# A nanobody against the JetD C-terminal domain, mutation by mutation

A glutamate sat on a loop of our target, with a nanobody's arginine, serine and asparagine gathered around it. That target was a Wadjet protein JetD C-terminal domain-containing protein from Corynebacterium. Every structure and every change in binding here came from computation, not measurement.

The target: MSCTPTERHITYWGDLDAAGFAILNAVRAHFPHTTSLLMDTATVTEFQHLAVPDPGDGSAALTHLSTEEQRAYRLLFTACRLRIEQERIPFAHVNAVIHATLAAA

The starting nanobody: EVQLVESGGGLVQTGGSLRLSCTASGSISFNYRMGWYRQVPGTQYELVAGISSRGRTNYEDSVKGRFTISRDNAKNTLYLQMNSLKPEDTGMYYCAGFLGFLLLNSWGQGTQVTVSS

Numbering ran sequentially along each chain, with no antibody scheme. The glutamate was target E87, and its binder neighbours were R33 in CDR1 and S52 and N58 in CDR2. Binder framework residue L47 rested against target W13 and F91, while CDR3 met the target strand at T11.

## Y32R

The first mutant, Y32R in CDR1, scored level with the start, which remained the working design. The tyrosine had only grazed target I23, and the arginine found no lasting partner. The pose shifted, and binder Q44 lost its hydrogen bond to the backbone of target H99.

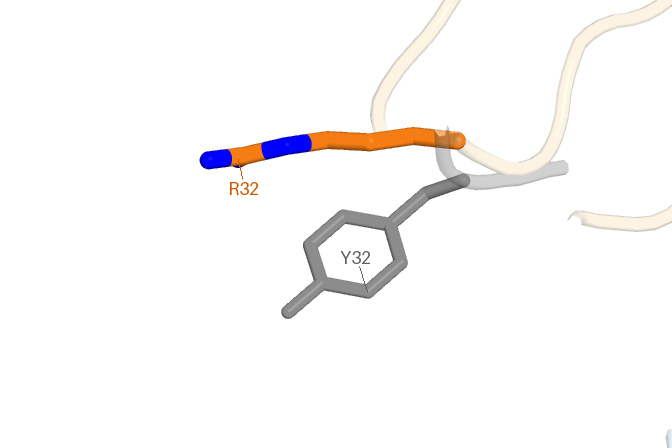
Y32R, with the old binder overlaid on the new pose, the old side chain gray and the new orange; target residues, blue in close-ups, were too distant to draw. Only one of the repeated predictions is pictured each time, with dashes for its possible hydrogen bonds; the text counts only contacts that most of the models share.

## L103G

L103G in CDR3 came out ahead in the prediction and was carried forward. The leucine had leaned on target R8 and H9, whereas glycine made no stable contact. Lost packing did not explain a gain, though glycine's flexibility may have let the loop settle more comfortably.

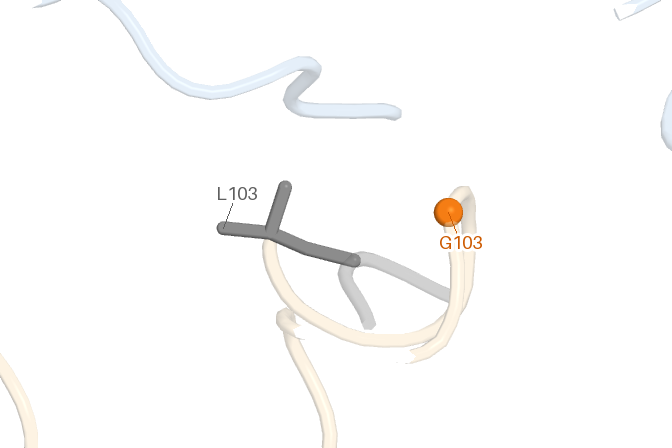
L103G, with the old binder overlaid on the new pose and no target residue near enough to draw.

## N58F

N58F in CDR2 was predicted to weaken binding greatly. The asparagine had hydrogen-bonded to the backbone of target E87 and I89 while lying against E87 and F91. With phenylalanine, the binder could not be placed reliably. A bulky nonpolar ring probably suited those backbone groups poorly.

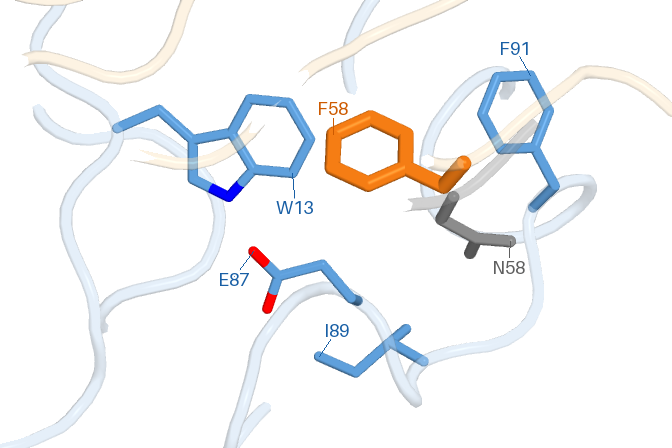
N58F with target W13, E87, I89 and F91.

## S52N

The predicted effect of S52N in CDR2 was positive, and it joined L103G in the working design. Serine had simply rested against target E87. Asparagine kept that contact and hydrogen-bonded to target E85 and E87, its longer amide plausibly reaching acids that the hydroxyl could not. Binder R54 also gained a salt bridge to target D15.

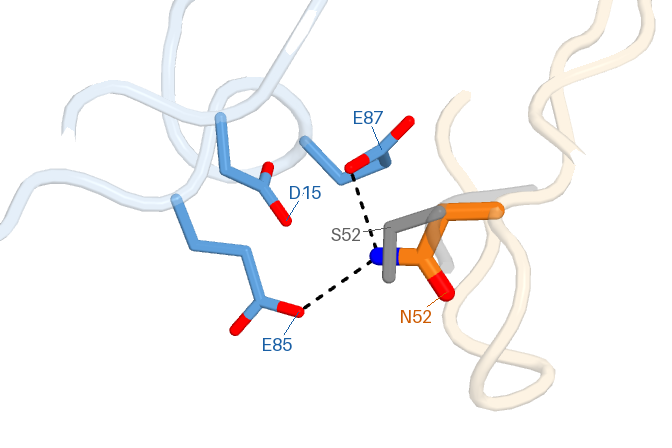
S52N with target D15, E85 and E87.

## F98D

F98D in CDR3 underperformed the working design in silico. Both side chains lay against target Y12, but binder R33 lost its salt bridge to target D15, and binder N52 its hydrogen bond to target E87. The cost may therefore have been indirect.

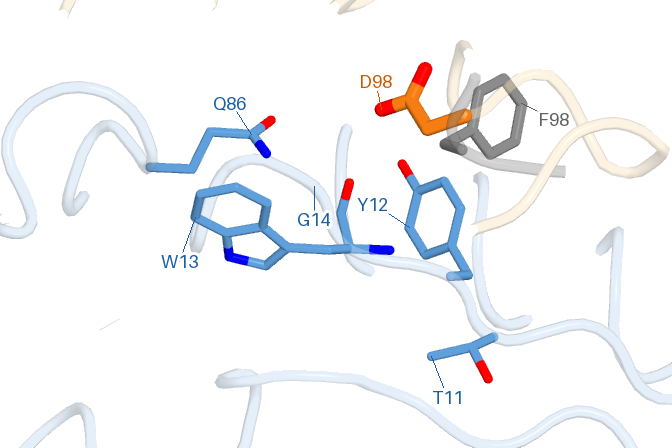
F98D with target T11, Y12, W13, G14 and Q86.

## Y32R on the L103G and S52N background

Y32R returned, and this time it scored below the working design. Neither side chain held the target. Elsewhere, binder N52 lost its hydrogen bond to target E85, and binder N58 its bond to the backbone of target I89, suggesting a disturbance of CDR2.

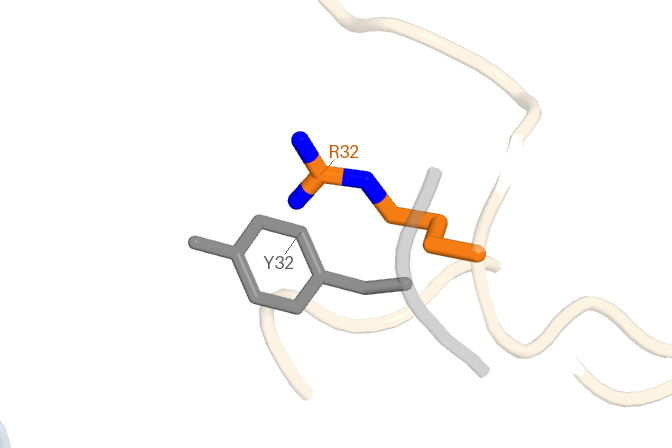
Y32R, with no target residue within drawing range.

## R33I

R33I came out behind in the prediction. The arginine had formed salt bridges with target D15 and E87 and a hydrogen bond to the backbone of target W13. Isoleucine retained only the packing against target W13 and Q86. Binder R54 picked up a bridge to target E87, apparently too little compensation.

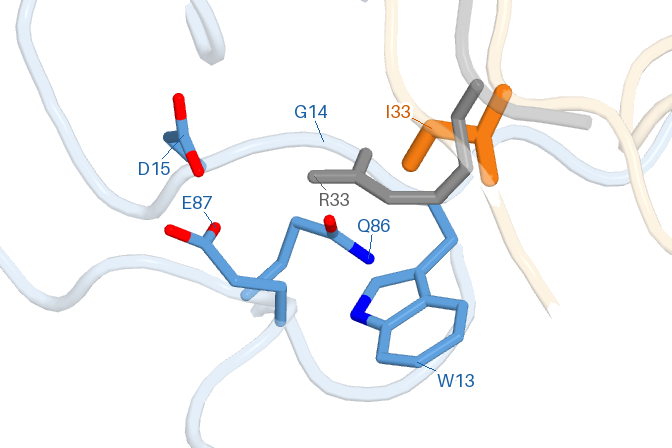
R33I with target W13, G14, D15, Q86 and E87.

## N58Q, Y59G and F101I

Together, N58Q, Y59G and F101I had a negative predicted effect. Glutamine, one carbon longer than asparagine, still touched target E87 and F91 but lost the hydrogen bonds to the target backbone. Before and after, binder position 59 only brushed target F91, and position 101 had no stable partner. The missing bonds were a likely cause, although no mutation was isolated.

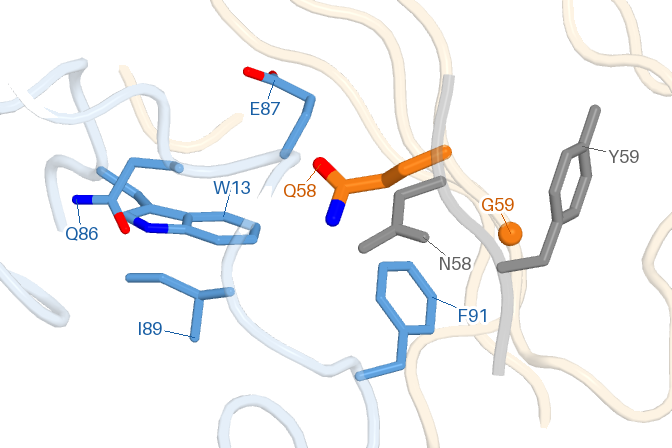
N58Q and Y59G with target W13, Q86, E87, I89 and F91.

## F98V

F98V left predicted binding about unchanged and was not kept. Valine preserved the contact with target Y12 and added packing and a main-chain hydrogen bond with target W13. Those additions brought no evident benefit.

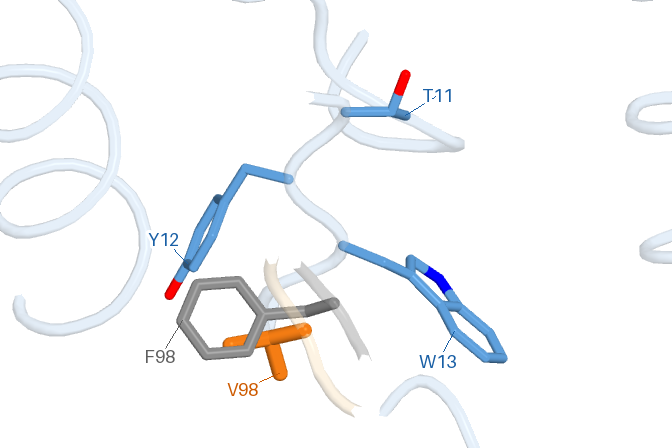
F98V with target T11, Y12 and W13.

## F98I

F98I scored on a par with the working design, which stayed in place. Isoleucine touched target W13 as well as Y12, the phenylalanine's partner. An aromatic ring thus seemed dispensable here.

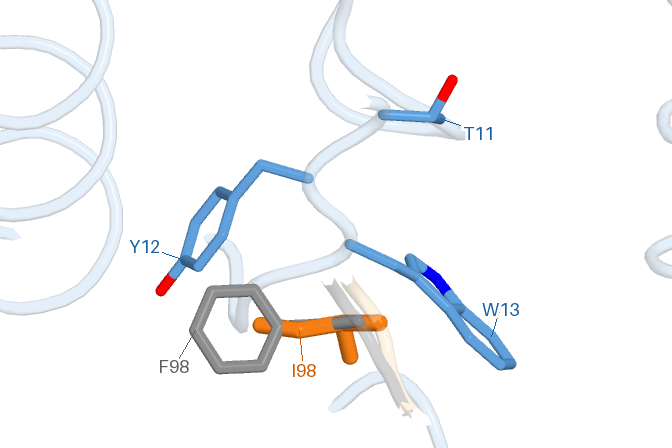
F98I with target T11, Y12 and W13.

## G50L

G50L in CDR2 was predicted to weaken binding. Glycine had scarcely reached target F91, while leucine pressed against target W13, E87 and F91. Binder F98, however, came away from target Y12. The added bulk may have wedged the surfaces apart.

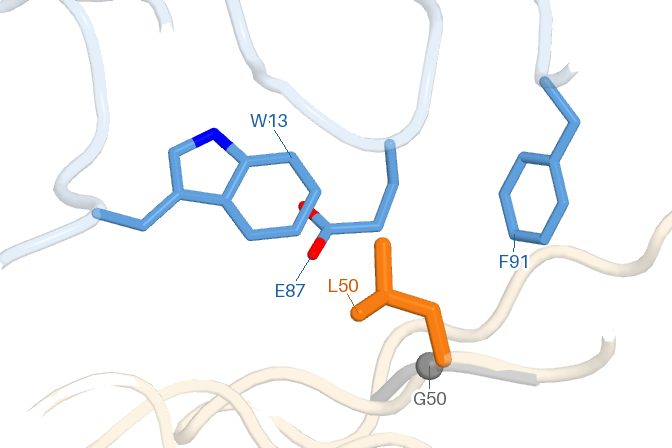
G50L with target W13, E87 and F91.

## N58I

N58I scored far below the working design. Asparagine's bonds to the backbone of target E87 and I89 gave way to a complex with no dependable arrangement. Like phenylalanine, isoleucine had no side-chain hydrogen bond donor, which again suggested a mismatch with this polar spot.

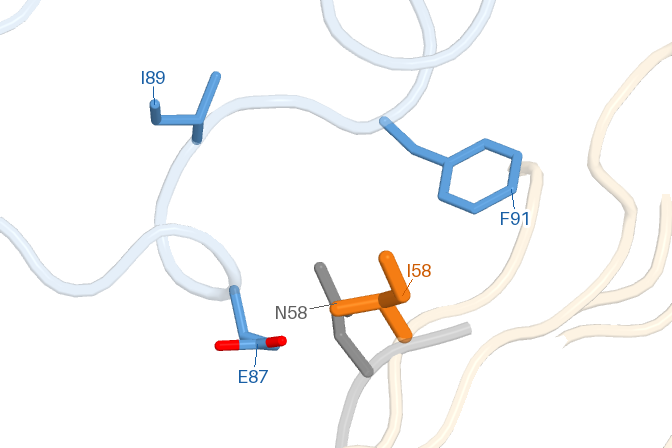
N58I with target E87, I89 and F91.

## F98Y

The predicted effect of F98Y was neutral, so phenylalanine stayed. Tyrosine maintained the packing against target Y12 and extended it to W13. As with valine and isoleucine, a largely nonpolar side chain appeared to serve about equally well.

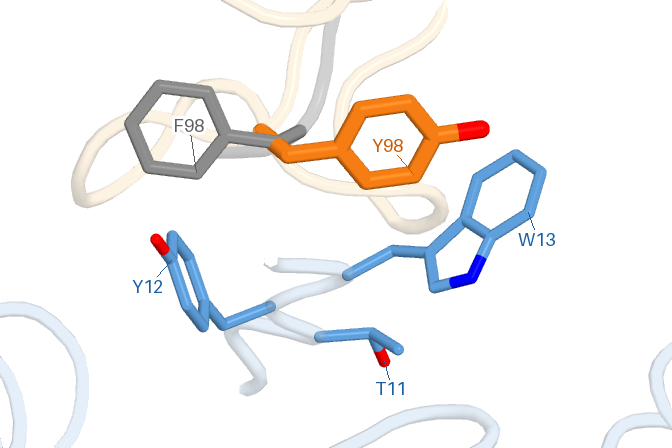
F98Y with target T11, Y12 and W13.

## R33L, N58G and F98L

The mutant combining R33L, N58G and F98L fell far behind in the prediction. No trustworthy pose emerged, so its contacts could not be read. It removed both the charge that paired with target D15 and E87 and the amide that bonded to the target backbone. Those losses probably mattered, but the blame could not be divided.

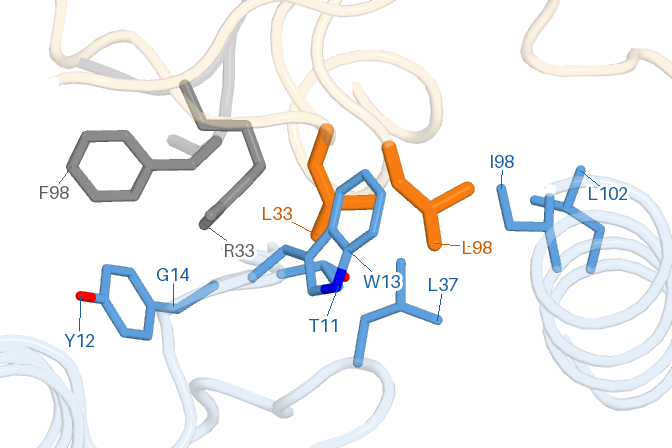
R33L and F98L, overlaid on the earlier design's pose, with target T11, Y12, W13, G14, L37, I98 and L102.

## R33Q

R33Q underperformed in silico. Glutamine hydrogen-bonded to target Q86 and E87, but the arginine's salt bridges and its hold on target W13 were gone. As with R33I, binder L47 also left target W13. Polarity alone seemed no substitute for arginine's charge and reach.

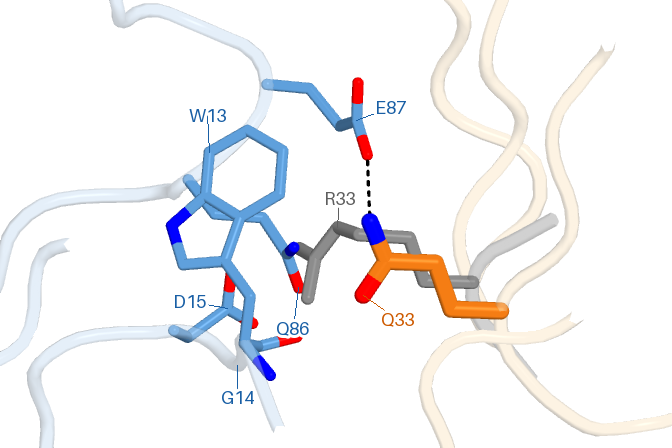
R33Q with target W13, G14, D15, Q86 and E87.

## R54Y

R54Y in CDR2 scored below the working design. The arginine had bridged to target D15 while sitting near the similarly charged target R83. Tyrosine only skimmed target D15, R83 and E85. Any relief from repulsion apparently failed to repay the lost contact.

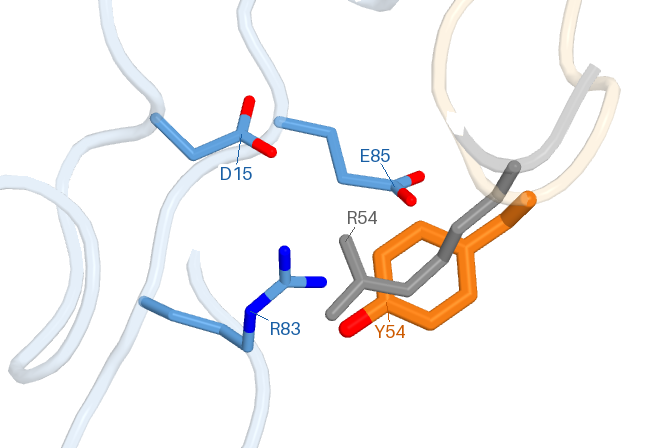
R54Y with target D15, R83 and E85.

## Y32R, F98D and L99I

Y32R, F98D and L99I together were predicted to strengthen binding greatly, and all were kept. Binder R32, like the tyrosine, had no lasting target contact. Binder D98 stayed against target Y12 and gained a main-chain hydrogen bond with target W13. Binder I99 settled onto target Y12, where leucine had only grazed target I10, T11 and V27. Elsewhere, binder Q44, R54 and R56 gained packing against target L102, R83 and R88 respectively, though R54 lost its bridge to target D15.

Here was the puzzle: Y32R and F98D had each underperformed alone on this same background. Branched isoleucine may have reseated CDR3 along the target strand, but L99I was never tried alone, so the credit belonged to the combination.

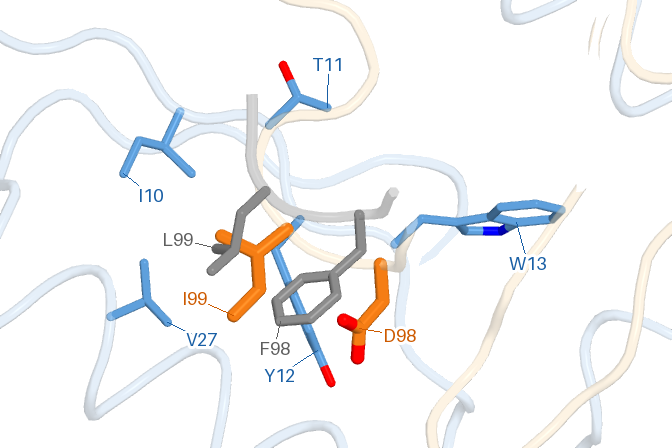
F98D and L99I with target I10, T11, Y12, W13 and V27.

## The design with Y32R, S52N, F98D, L99I and L103G

That mutant was the best overall, scoring far above the start with a confidently modelled interface.

Its sequence: EVQLVESGGGLVQTGGSLRLSCTASGSISFNRRMGWYRQVPGTQYELVAGINSRGRTNYEDSVKGRFTISRDNAKNTLYLQMNSLKPEDTGMYYCAGDIGFLGLNSWGQGTQVTVSS

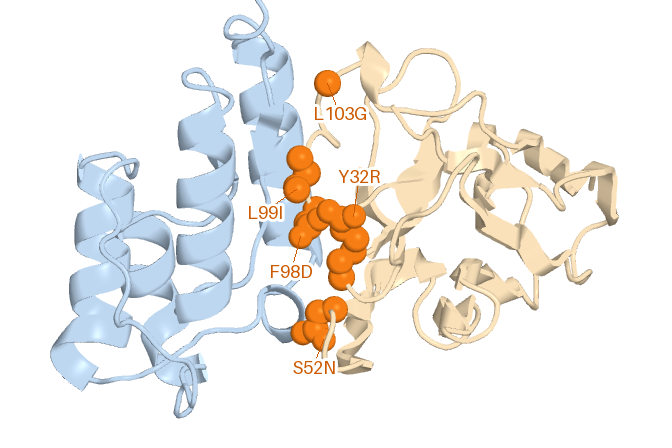
The whole final complex, with the target pale blue, the binder pale orange and the side chains that differ from the start as orange spheres.

## What this target wanted from a binder

Around target D15, E85 and E87, the predictions favored positive charges and well-placed hydrogen bond donors. On the binder, that meant arginine at 33, asparagine at 52 for the acidic side chains, and asparagine at 58 for the loop backbone. Arginine was preferred to tyrosine at 54, and binder R56, never mutated, paired with target E85.

Along target T11 to W13, the favored design used main-chain hydrogen bonds from binder D98 and G100, with nonpolar packing from binder L47, I99, F101 and L102. Binder position 98 tolerated several hydrophobic or aromatic side chains, while aspartate there was favored only alongside R32 and I99. Glycine beat leucine at both 50 and 103.

The predictions argued most strongly against a hydrophobic side chain at binder position 58, and also against a neutral residue at 33 or added bulk at 50.